Nanobody design against 5-formyltetrahydrofolate cyclo-ligase

The target is bacterial 5-formyltetrahydrofolate cyclo-ligase: MTTKAQIRRMIWDKLEREDIAAFPRPCHGRIPNFVGNREATMRLLELEEFQKARCVFCAPDHTLRAARDLVLAQGKVLAAATPHMKSFVELRGRVNTSIRGLIKHGRPLRTPVDLIVQGSVAVDLKGNRLGKGKGYGDREIAYLKERGLARPDVKVVTIVHDAQIVDDLSALMSEDDVPVDYILTPTRCISTSRLTDGKTD

The starting nanobody, numbered sequentially along its chain: QWQLVESGGGLVQAGGSLRLSCTASGFTGIVPFFGWYRQTAGNEREWVAFIVSSGTPRYADSVKGRFTISRDNAKNTVYLQMNSLKPEDTAVYYCATVLNFYQTELSWGQGTPVTVSS

This is the structural model for those sequences.
């Protein structure tokens, strides 16, 4: 596979063909939702960084709805961006975390973020991540860092189906692509090779 | 080629103060981020404080109210004023930065030792 667009198309087609994609369908053009999303999301409880986090940022994508709900259910502050980075908000308590809920209940984000949760179209075991092509995920992280709302070495978690793990994305990555440290699937909690060599890359 | 150069470490009695500094020598432009981290033997580096180019500071809970971070953008220098020092603050203190806000890899200084005696 030679381009980011070709890999995205291949993954979207595979998820629909194998009936792995979940609402909203078709998954084309989206960060996919998938069968087993709840099981994958619950693996956040296995991560020490999540256990210790007071504030967790989750992207607004539908596939991360369960992650946003889990953050609030654990008594943590939920940080999020509304679509197209129109605003950055924080939420507390047991409130609706749909896009409408983020807009309705969100207050301006002021609490520093301890952990970042992003969706992906594809990832590899080195921590390279491919989003849906708009770059909002990477720009959201850069915005948090620029505003002093996250450390540059903040850990990044992605939640995907096992079918979204590809062989090697390294040739397609640029300096503007923020890697991930953990991959959560319905069956696995994976520390990417960025973490397993004992040094921060 | 630029580098981070820390200074100001030393020995101090509990309750005392120290002021650390770190300069990004040879760096072109304004450093986007300065962080202070500390490390004791056998442990991972622990975040202490950071400050972004706008001057917004953040602190770890263990140092809030005792430590103050500040920066001088014209000199690309960050300072850590450490007051009410405790033996638990004994560590090697490292200055850290990134080249841009997409980067997650920190660039480190050589470290400056701080010892707080009982």
């Amino acid at each position: 596979m030679t381009t980011k667009a070709q890999i995205r198309r291949m993954i979207w087609d595979k998820l629909e063909r194998e009936d792995i994609a979940a609402f909203p369908r078709p998954c084309h053009g989206r960060i996919p939702n998938f069968v087993g999303n709840r099981e994958a999301t619950m693996r956040l409880l296995e991560l020490e960084e999540f256990q210790k986090a007071r504030c967790v940022f989750c992207a607004p994508d539908h596939t991360l709805r369960a992650a946003r709900d889990l953050v609030l259910a654990q008594g943590k502050v939920l940080a999020a961006a509304t679509p197209h980075m129109k605003s950055f908000v924080e939420l507390r308590g047991r409130v609706n975390t749909s896009i409408r809920g983020l807009i309705k209940h969100g207050r301006p984000l002021r609490t520093p973020v301890d952990l970042i949760v992003q969706g992906s179209v594809a990832v590899d075991l080195k921590g390279n991540r491919l989003g849906k092509g708009k770059g909002y995920g990477d720009r959201e992280i850069a915005y948090l860092k620029e505003r002093g709302l996250a450390r540059p070495d903040v850990k990044v978690v992605t939640i995907v189906h096992d079918a979204q793990i590809v062989d090697d994305l390294s040739a397609l990555m640029s300096e503007d692509d923020v890697p991930v440290d953990y991959i959560l699937t319905p069956t696995r909690c994976i520390s990417t090779s960025r973490l397993t060599d004992g040094k921060t890359d | 080629q630029w580098q981070l150069v820390e200074s100001g470490g030393g020995l101090v009695q509990a309750g005392g103060s120290l002021r650390l500094s770190c300069t990004a020598s040879g760096f072109t432009g304004i450093v986007p981020f300065f962080g202070w981290y500390r490390q004791t033997a056998g442990n991972e580096r622990e975040w202490v404080a950071f400050i972004v180019s706008s001057g917004t500071p953040r602190y770890a809970d263990s140092v809030k109210g005792r430590f103050t971070i500040s920066r001088d953008n014209a000199k690309n220098t960050v300072y850590l004023q450490m007051n009410s020092l405790k033996p638990e603050d004994t560590a090697v203190y490292y200055c850290a930065t990134v080249l841009n806000f997409y980067q997650t890899e920190l660039s480190w200084g050589q470290g400056t030792p701080v010892t707080v005696s009982s």

All structures and binding changes described here are computational predictions, not experimental observations.

1. The first trial swaps tyrosine 102 to asparagine in the binder's CDR3 loop. The tyrosine lies against the target's Asp138, Arg139, Ala142 and Asp176. The modelled interface deteriorates sharply, and the starting design remains the current lead. The variant has no reliable placement, probably because a small amide cannot span the helix and loop that the ring covers.

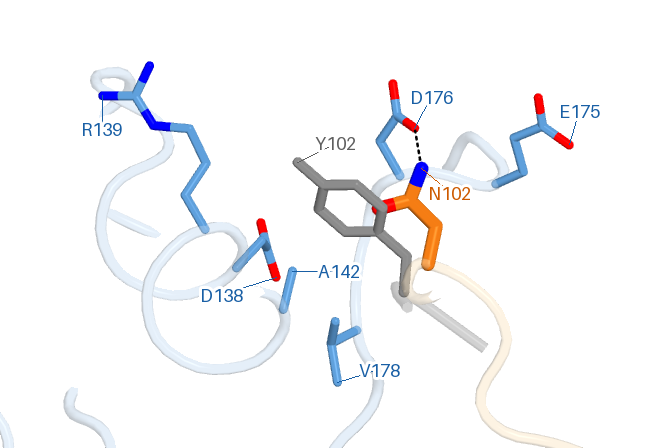
Tyrosine 102 to asparagine, with the old side chain gray, the new one orange, and target residues including Asp138, Arg139 and Asp176 blue. These views use one predicted model apiece and draw its polar contacts as dashes; some don't hold up in repeat predictions, and the text doesn't count them.

2. In CDR1, the swap is phenylalanine 33 to tyrosine, where the ring rests on target Pro152. The modelled interface is essentially unchanged, so the lead keeps phenylalanine. Tyr33 also meets Pro152, and binder Tyr102 adds target Val178. The extra hydroxyl seems tolerated without being useful.

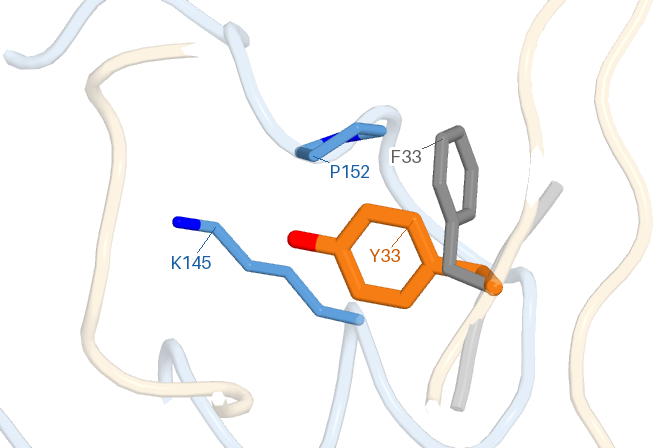
Phenylalanine 33 to tyrosine, beside target Lys145 and Pro152.

3. Next comes phenylalanine 101 to arginine, replacing a CDR3 ring that lies along the target helix at Ala142, Lys145 and Glu146. The modelled interface deteriorates greatly. No dependable pose emerges, which suggests that this patch, despite its charges, prefers a ring against the nonpolar parts of its side chains.

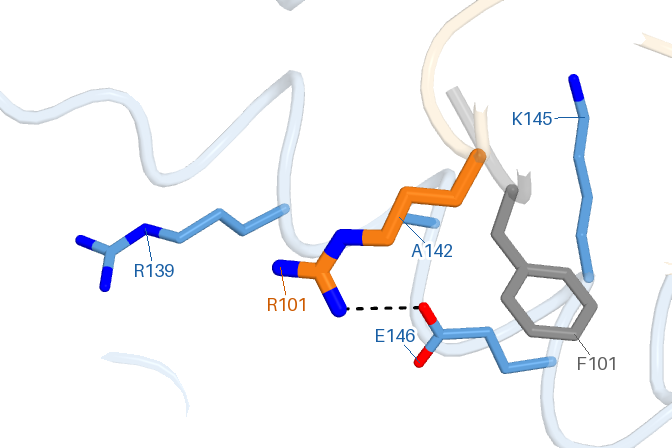
Phenylalanine 101 to arginine, with target Ala142, Lys145 and Glu146.

4. This trial pairs glycine 55 to glutamate in CDR2 with threonine 104 to serine in CDR3. Gly55 has no consistent partner, while Thr104 hydrogen-bonds to target Arg194. The modelled interface improves, and both swaps enter the current lead. Glu55 forms a salt bridge with target Arg147 and Ser104 bonds to target Lys145, though binder Arg58 loses its packing against target Gly148. Either new polar contact could explain the gain.

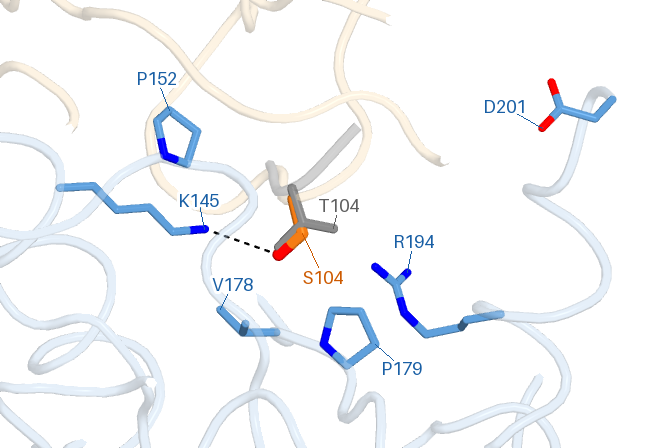
Threonine 104 to serine, with target residues including Lys145 and Arg194.

5. The swap of phenylalanine 50 to histidine alters a CDR2 ring that covers target Gly148 and Arg151. A large deterioration of the modelled interface follows. The binder's position becomes uncertain, perhaps because a smaller, more polar ring covers this loop poorly.

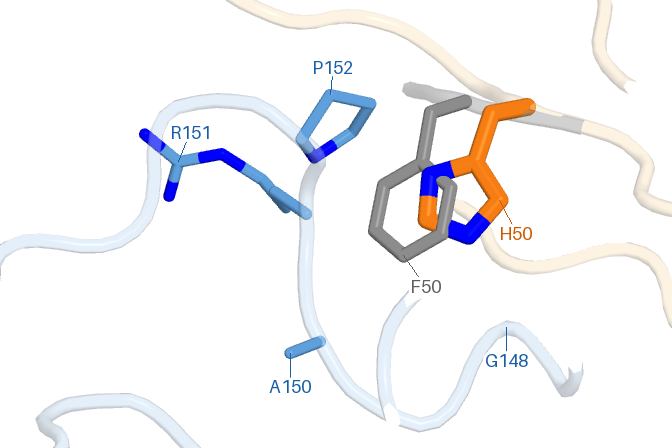
Phenylalanine 50 to histidine, near target Gly148 and Arg151.

6. Phenylalanine 33 to leucine comes with tyrosine 102 to histidine. The former ring touches target Pro152, and the latter the patch around target Arg139 and Asp176. The modelled interface deteriorates severely. Leu33 still reaches Pro152, which trades binder Val98 for Phe50 and Leu106 as neighbours. His102 keeps target Ala142 and Asp176 but loses Asp138 and Arg139. Reduced helix coverage is a plausible cause, although either swap may contribute.

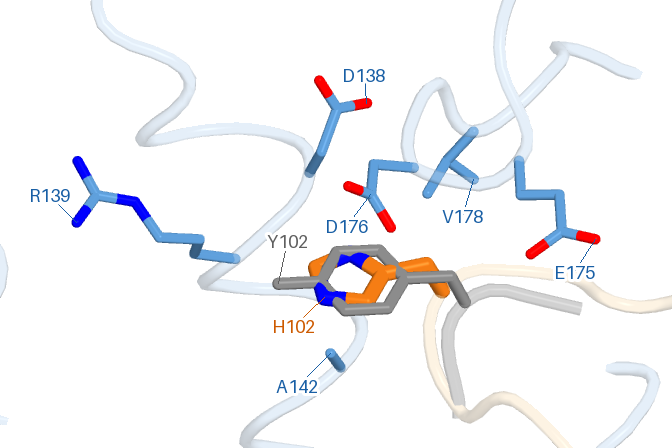
Tyrosine 102 to histidine, with target Asp138, Arg139, Ala142 and Asp176.

7. Within CDR3, valine 98 to isoleucine joins tyrosine 102 to aspartate. Val98 touches target Pro152, and Tyr102 spans target Asp138 and Asp176. Here the modelled interface deteriorates greatly, leaving no trustworthy pose. Aspartate may be repelled by those acidic neighbours, but its effect cannot be separated from that of the bulkier isoleucine.

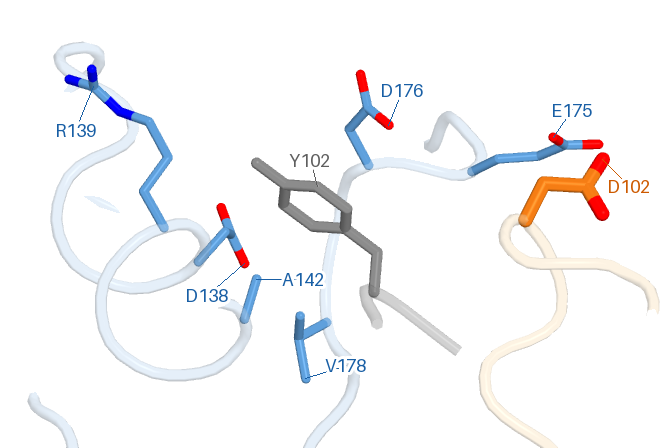
Tyrosine 102 to aspartate, laid onto the earlier design's pose near target Asp138 and Asp176.

8. Valine 98 to leucine is combined with phenylalanine 101 to glutamate, at the contacts with target Pro152 and the Ala142 helix respectively. The modelled interface deteriorates steeply. The binder cannot be placed with confidence. Losing the ring and adding an acid near target Glu146 is a likely cost, and leucine may add another.

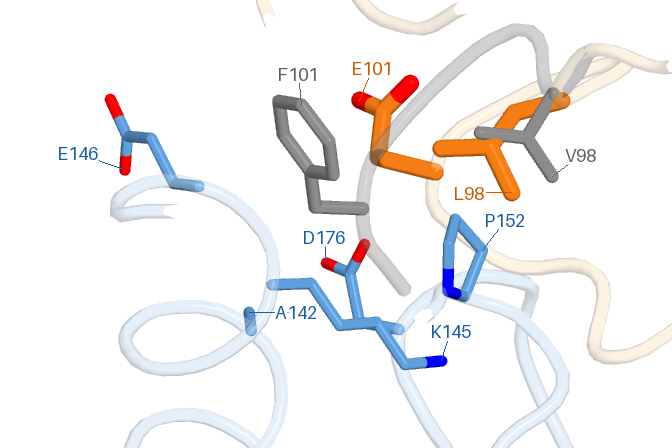
Valine 98 to leucine and phenylalanine 101 to glutamate, laid onto the earlier design's pose near target Glu146 and Pro152.

9. Threonine 56 to valine in CDR2 accompanies phenylalanine 101 to tryptophan. Thr56 makes no lasting contact, while Phe101 meets target Ala142, Lys145 and Glu146. The modelled interface improves, making this the current lead. Trp101 keeps the same partners, and Val56 only grazes target Arg147. Binder Arg58 regains its packing with target Gly148, while Glu55 loses its contact and salt bridge with Arg147. The broader ring may cover the helix better, though neither swap is tested alone.

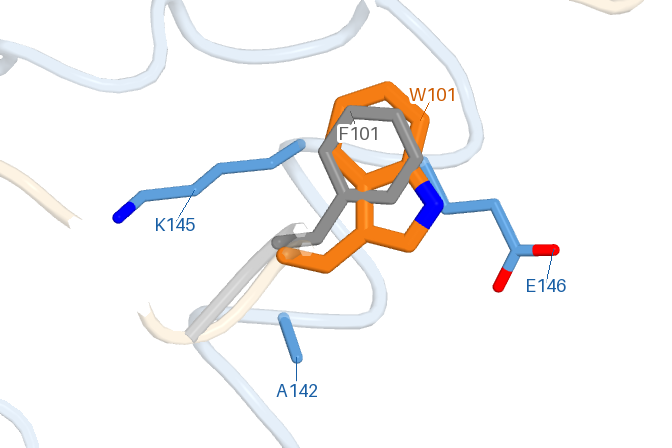
Phenylalanine 101 to tryptophan, with target Ala142, Lys145 and Glu146.

10. Leucine 99 to arginine changes a CDR3 residue with no persistent target contact. The modelled interface improves, and the swap is carried forward. Arg99 has no regular partner either, so the contacts do not explain the gain.

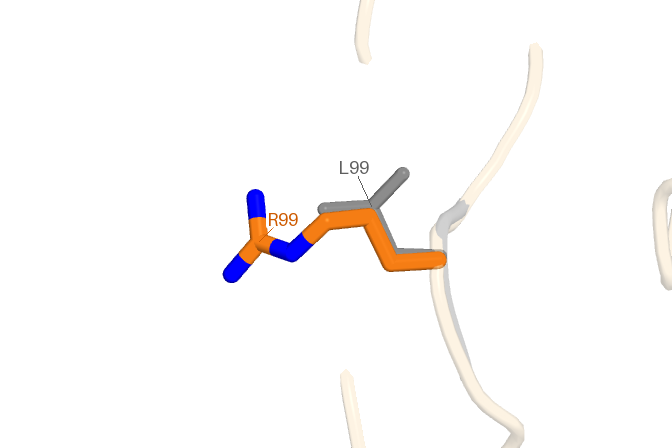
Leucine 99 to arginine, with no target residue close enough to draw.

11. Phenylalanine 33 to leucine is now paired with leucine 106 to proline in CDR3. The original residues touch target Pro152 and Asp153 respectively. The modelled interface deteriorates heavily. Both contacts survive, and binder Pro106 and Phe50 also reach Pro152, but Val98 leaves it and Val52 leaves target Gly148. Binder Ser104 shifts from target Lys145 to Arg194. The missing ring, proline's constrained backbone, or both may disturb the fit.

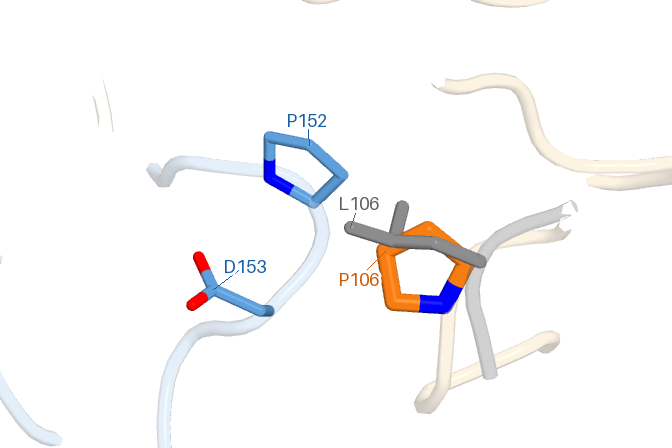
Leucine 106 to proline, beside target Pro152 and Asp153.

12. Glutamine 103 to serine shortens a CDR3 residue whose backbone hydrogen-bonds to target Lys145. The result is a large deterioration of the modelled interface. Serine keeps that bond, so the contacts leave the loss unexplained.

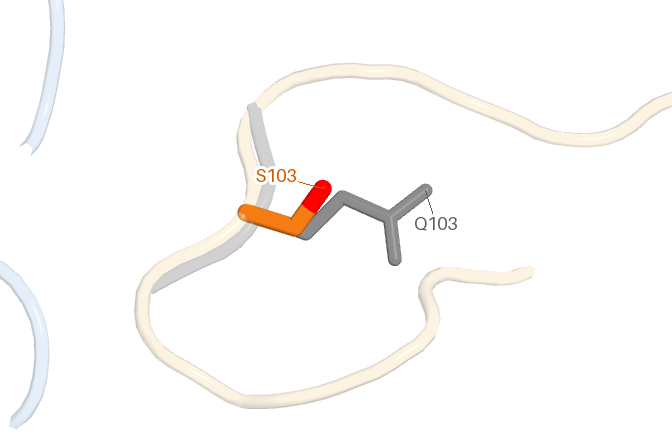
Glutamine 103 to serine, with no target residue within drawing range.

13. Phenylalanine 33 to methionine replaces the ring on target Pro152 with a flexible chain. The modelled interface deteriorates sharply. Met33 still touches Pro152, but binder Val98 loses that contact and Phe50 gains it, as in both Leu33 variants. Binder Ser104 moves from target Lys145 to Arg194, and Gln103 bonds to the backbone of target Glu175. Since tyrosine is tolerated, an aromatic ring probably organizes the packing here.

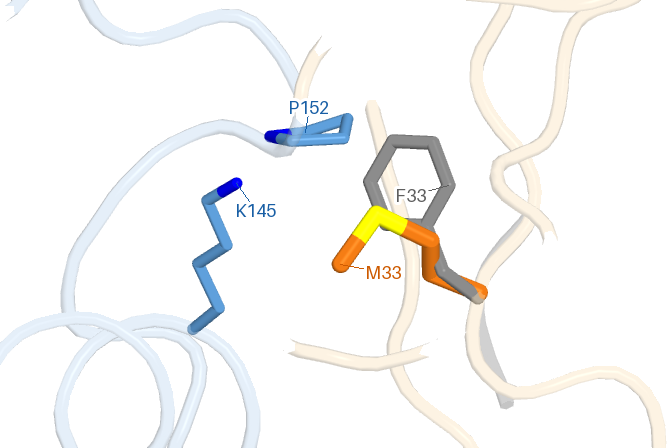
Phenylalanine 33 to methionine, near target Lys145 and Pro152.

14. Tyrosine 102 to asparagine returns alongside serine 104 to arginine. Tyr102 covers target Asp138, Arg139, Ala142, Asp176 and Val178, and Ser104 bonds to target Lys145. The modelled interface deteriorates. Asn102 bonds to target Glu175 instead, while Arg104 touches target Pro179 and forms a salt bridge with Asp181 but sits near the positive Lys145. Binder Trp101 loses target Ala142, and Gln103 loses its backbone bond. The new polar contacts apparently cannot replace what is lost.

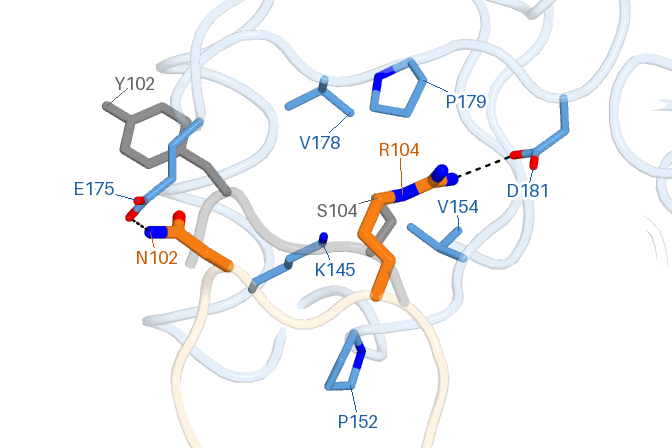
Tyrosine 102 to asparagine and serine 104 to arginine, with target Lys145, Glu175 and Asp181.

15. This trial combines phenylalanine 50 to tryptophan, over target Gly148 and Arg151, with tyrosine 102 to methionine, on the patch around target Arg139 and Asp176. The modelled interface deteriorates relative to the current lead. Trp50 adds target Ala150, but Met102 retains only Asp138 and Asp176. Thinner coverage at 102 may be responsible, although the effect of Trp50 alone is unknown.

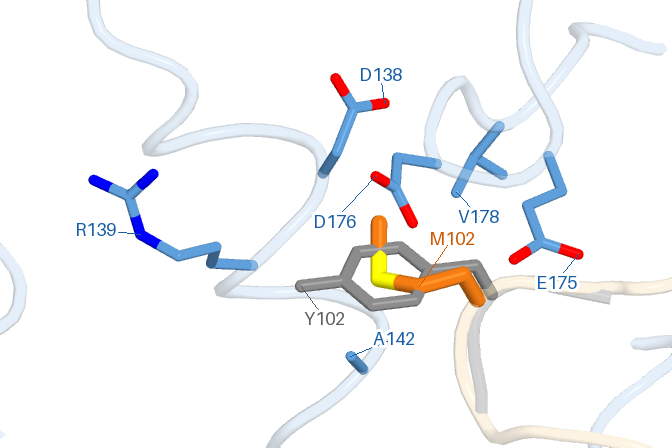
Tyrosine 102 to methionine, with target Asp138, Arg139 and Asp176.

16. In CDR2, phenylalanine 50 to leucine comes with arginine 58 to lysine. Phe50 lies over target Gly148 and Arg151, while Arg58 touches target Pro112 and bonds to the Gly148 backbone. The modelled interface deteriorates greatly, and no clear pose remains. Leucine lacks the flat face and lysine the branched hydrogen-bonding tip, and either could matter.

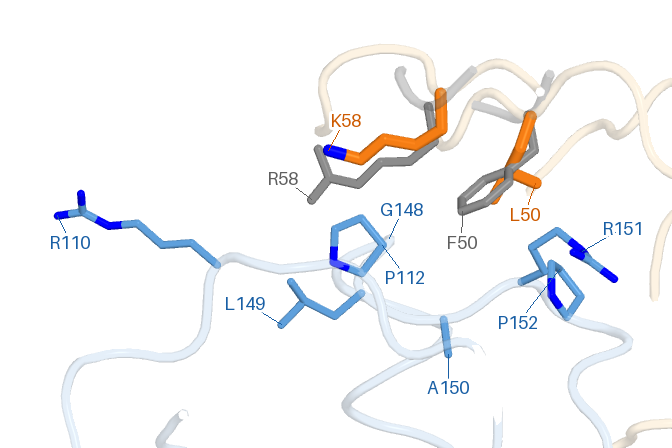
Phenylalanine 50 to leucine and arginine 58 to lysine, near target Pro112, Gly148 and Arg151.

17. Valine 52 to leucine lengthens a CDR2 side chain that sits against target Gly148. The modelled interface deteriorates severely. The variant finds no settled position, possibly because the close approach to glycine leaves no room for a longer chain.

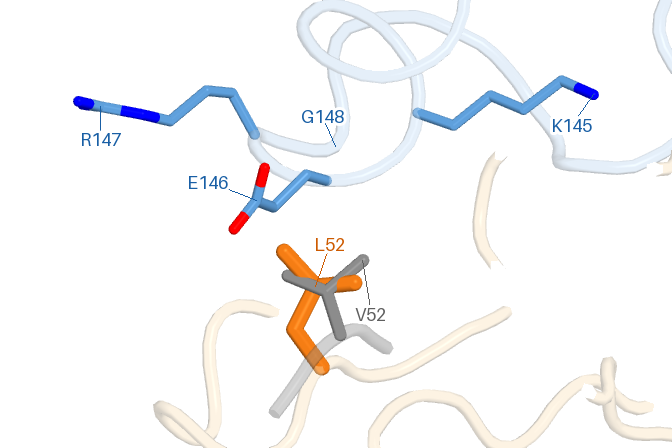
Valine 52 to leucine, beside target Arg147 and Gly148.

18. Leucine 106 to histidine changes the residue resting against target Asp153. The modelled interface deteriorates by a wide margin. With no reliable pose, the reason is tentative: a rigid polar ring may fit less well than leucine's nonpolar branch.

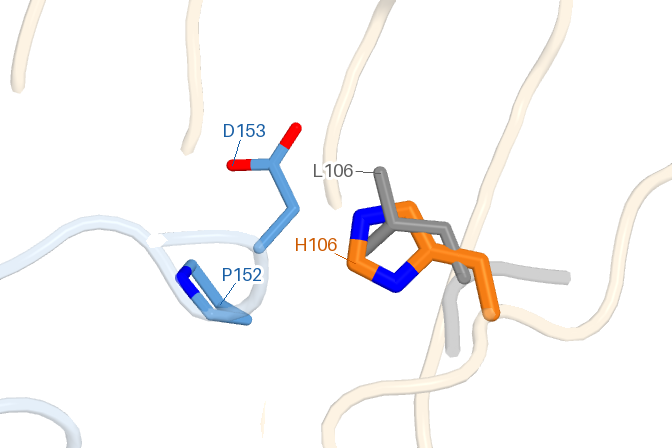
Leucine 106 to histidine, with target Pro152 and Asp153.

The best design overall is the lead from trial 10, whose modelled interface improves greatly on the start and is predicted with moderate confidence. It carries glycine 55 to glutamate, threonine 56 to valine, leucine 99 to arginine, phenylalanine 101 to tryptophan and threonine 104 to serine.

Its sequence is: QWQLVESGGGLVQAGGSLRLSCTASGFTGIVPFFGWYRQTAGNEREWVAFIVSSEVPRYADSVKGRFTISRDNAKNTVYLQMNSLKPEDTAVYYCATVRNWYQSELSWGQGTPVTVSS

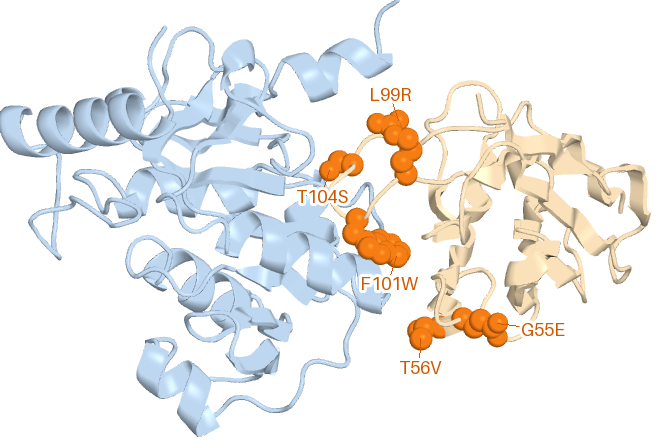
The whole final complex, with the target pale blue, the binder pale orange, and side chains that differ from the start as orange spheres.

Against this target, the predictions favor an interface carried by aromatic binder residues: tryptophan or phenylalanine at 101 along the Ala142 helix, tyrosine at 102 between that helix and the Asp176 loop, phenylalanine or tyrosine at 33 on Pro152, and phenylalanine at 50 over Gly148 and Arg151. Around these, they favor the binder's compact Val52, nonpolar Leu106 and, for reasons the contacts do not reveal, Arg99 and Gln103.

Binder Glu55, Val56 and Ser104 are supported only by paired swaps, as is keeping Val98 and Arg58. The framework contacts of Tyr37, Trp47 and Asp61, with target Asp153, Arg151 and Arg54 respectively, remain untested. The predictions argue against trading the aromatic residues for smaller, flexible or charged ones, lengthening residue 52, or placing histidine at 106. Even where the target's surface is charged, they favor covering it with a well-fitted ring.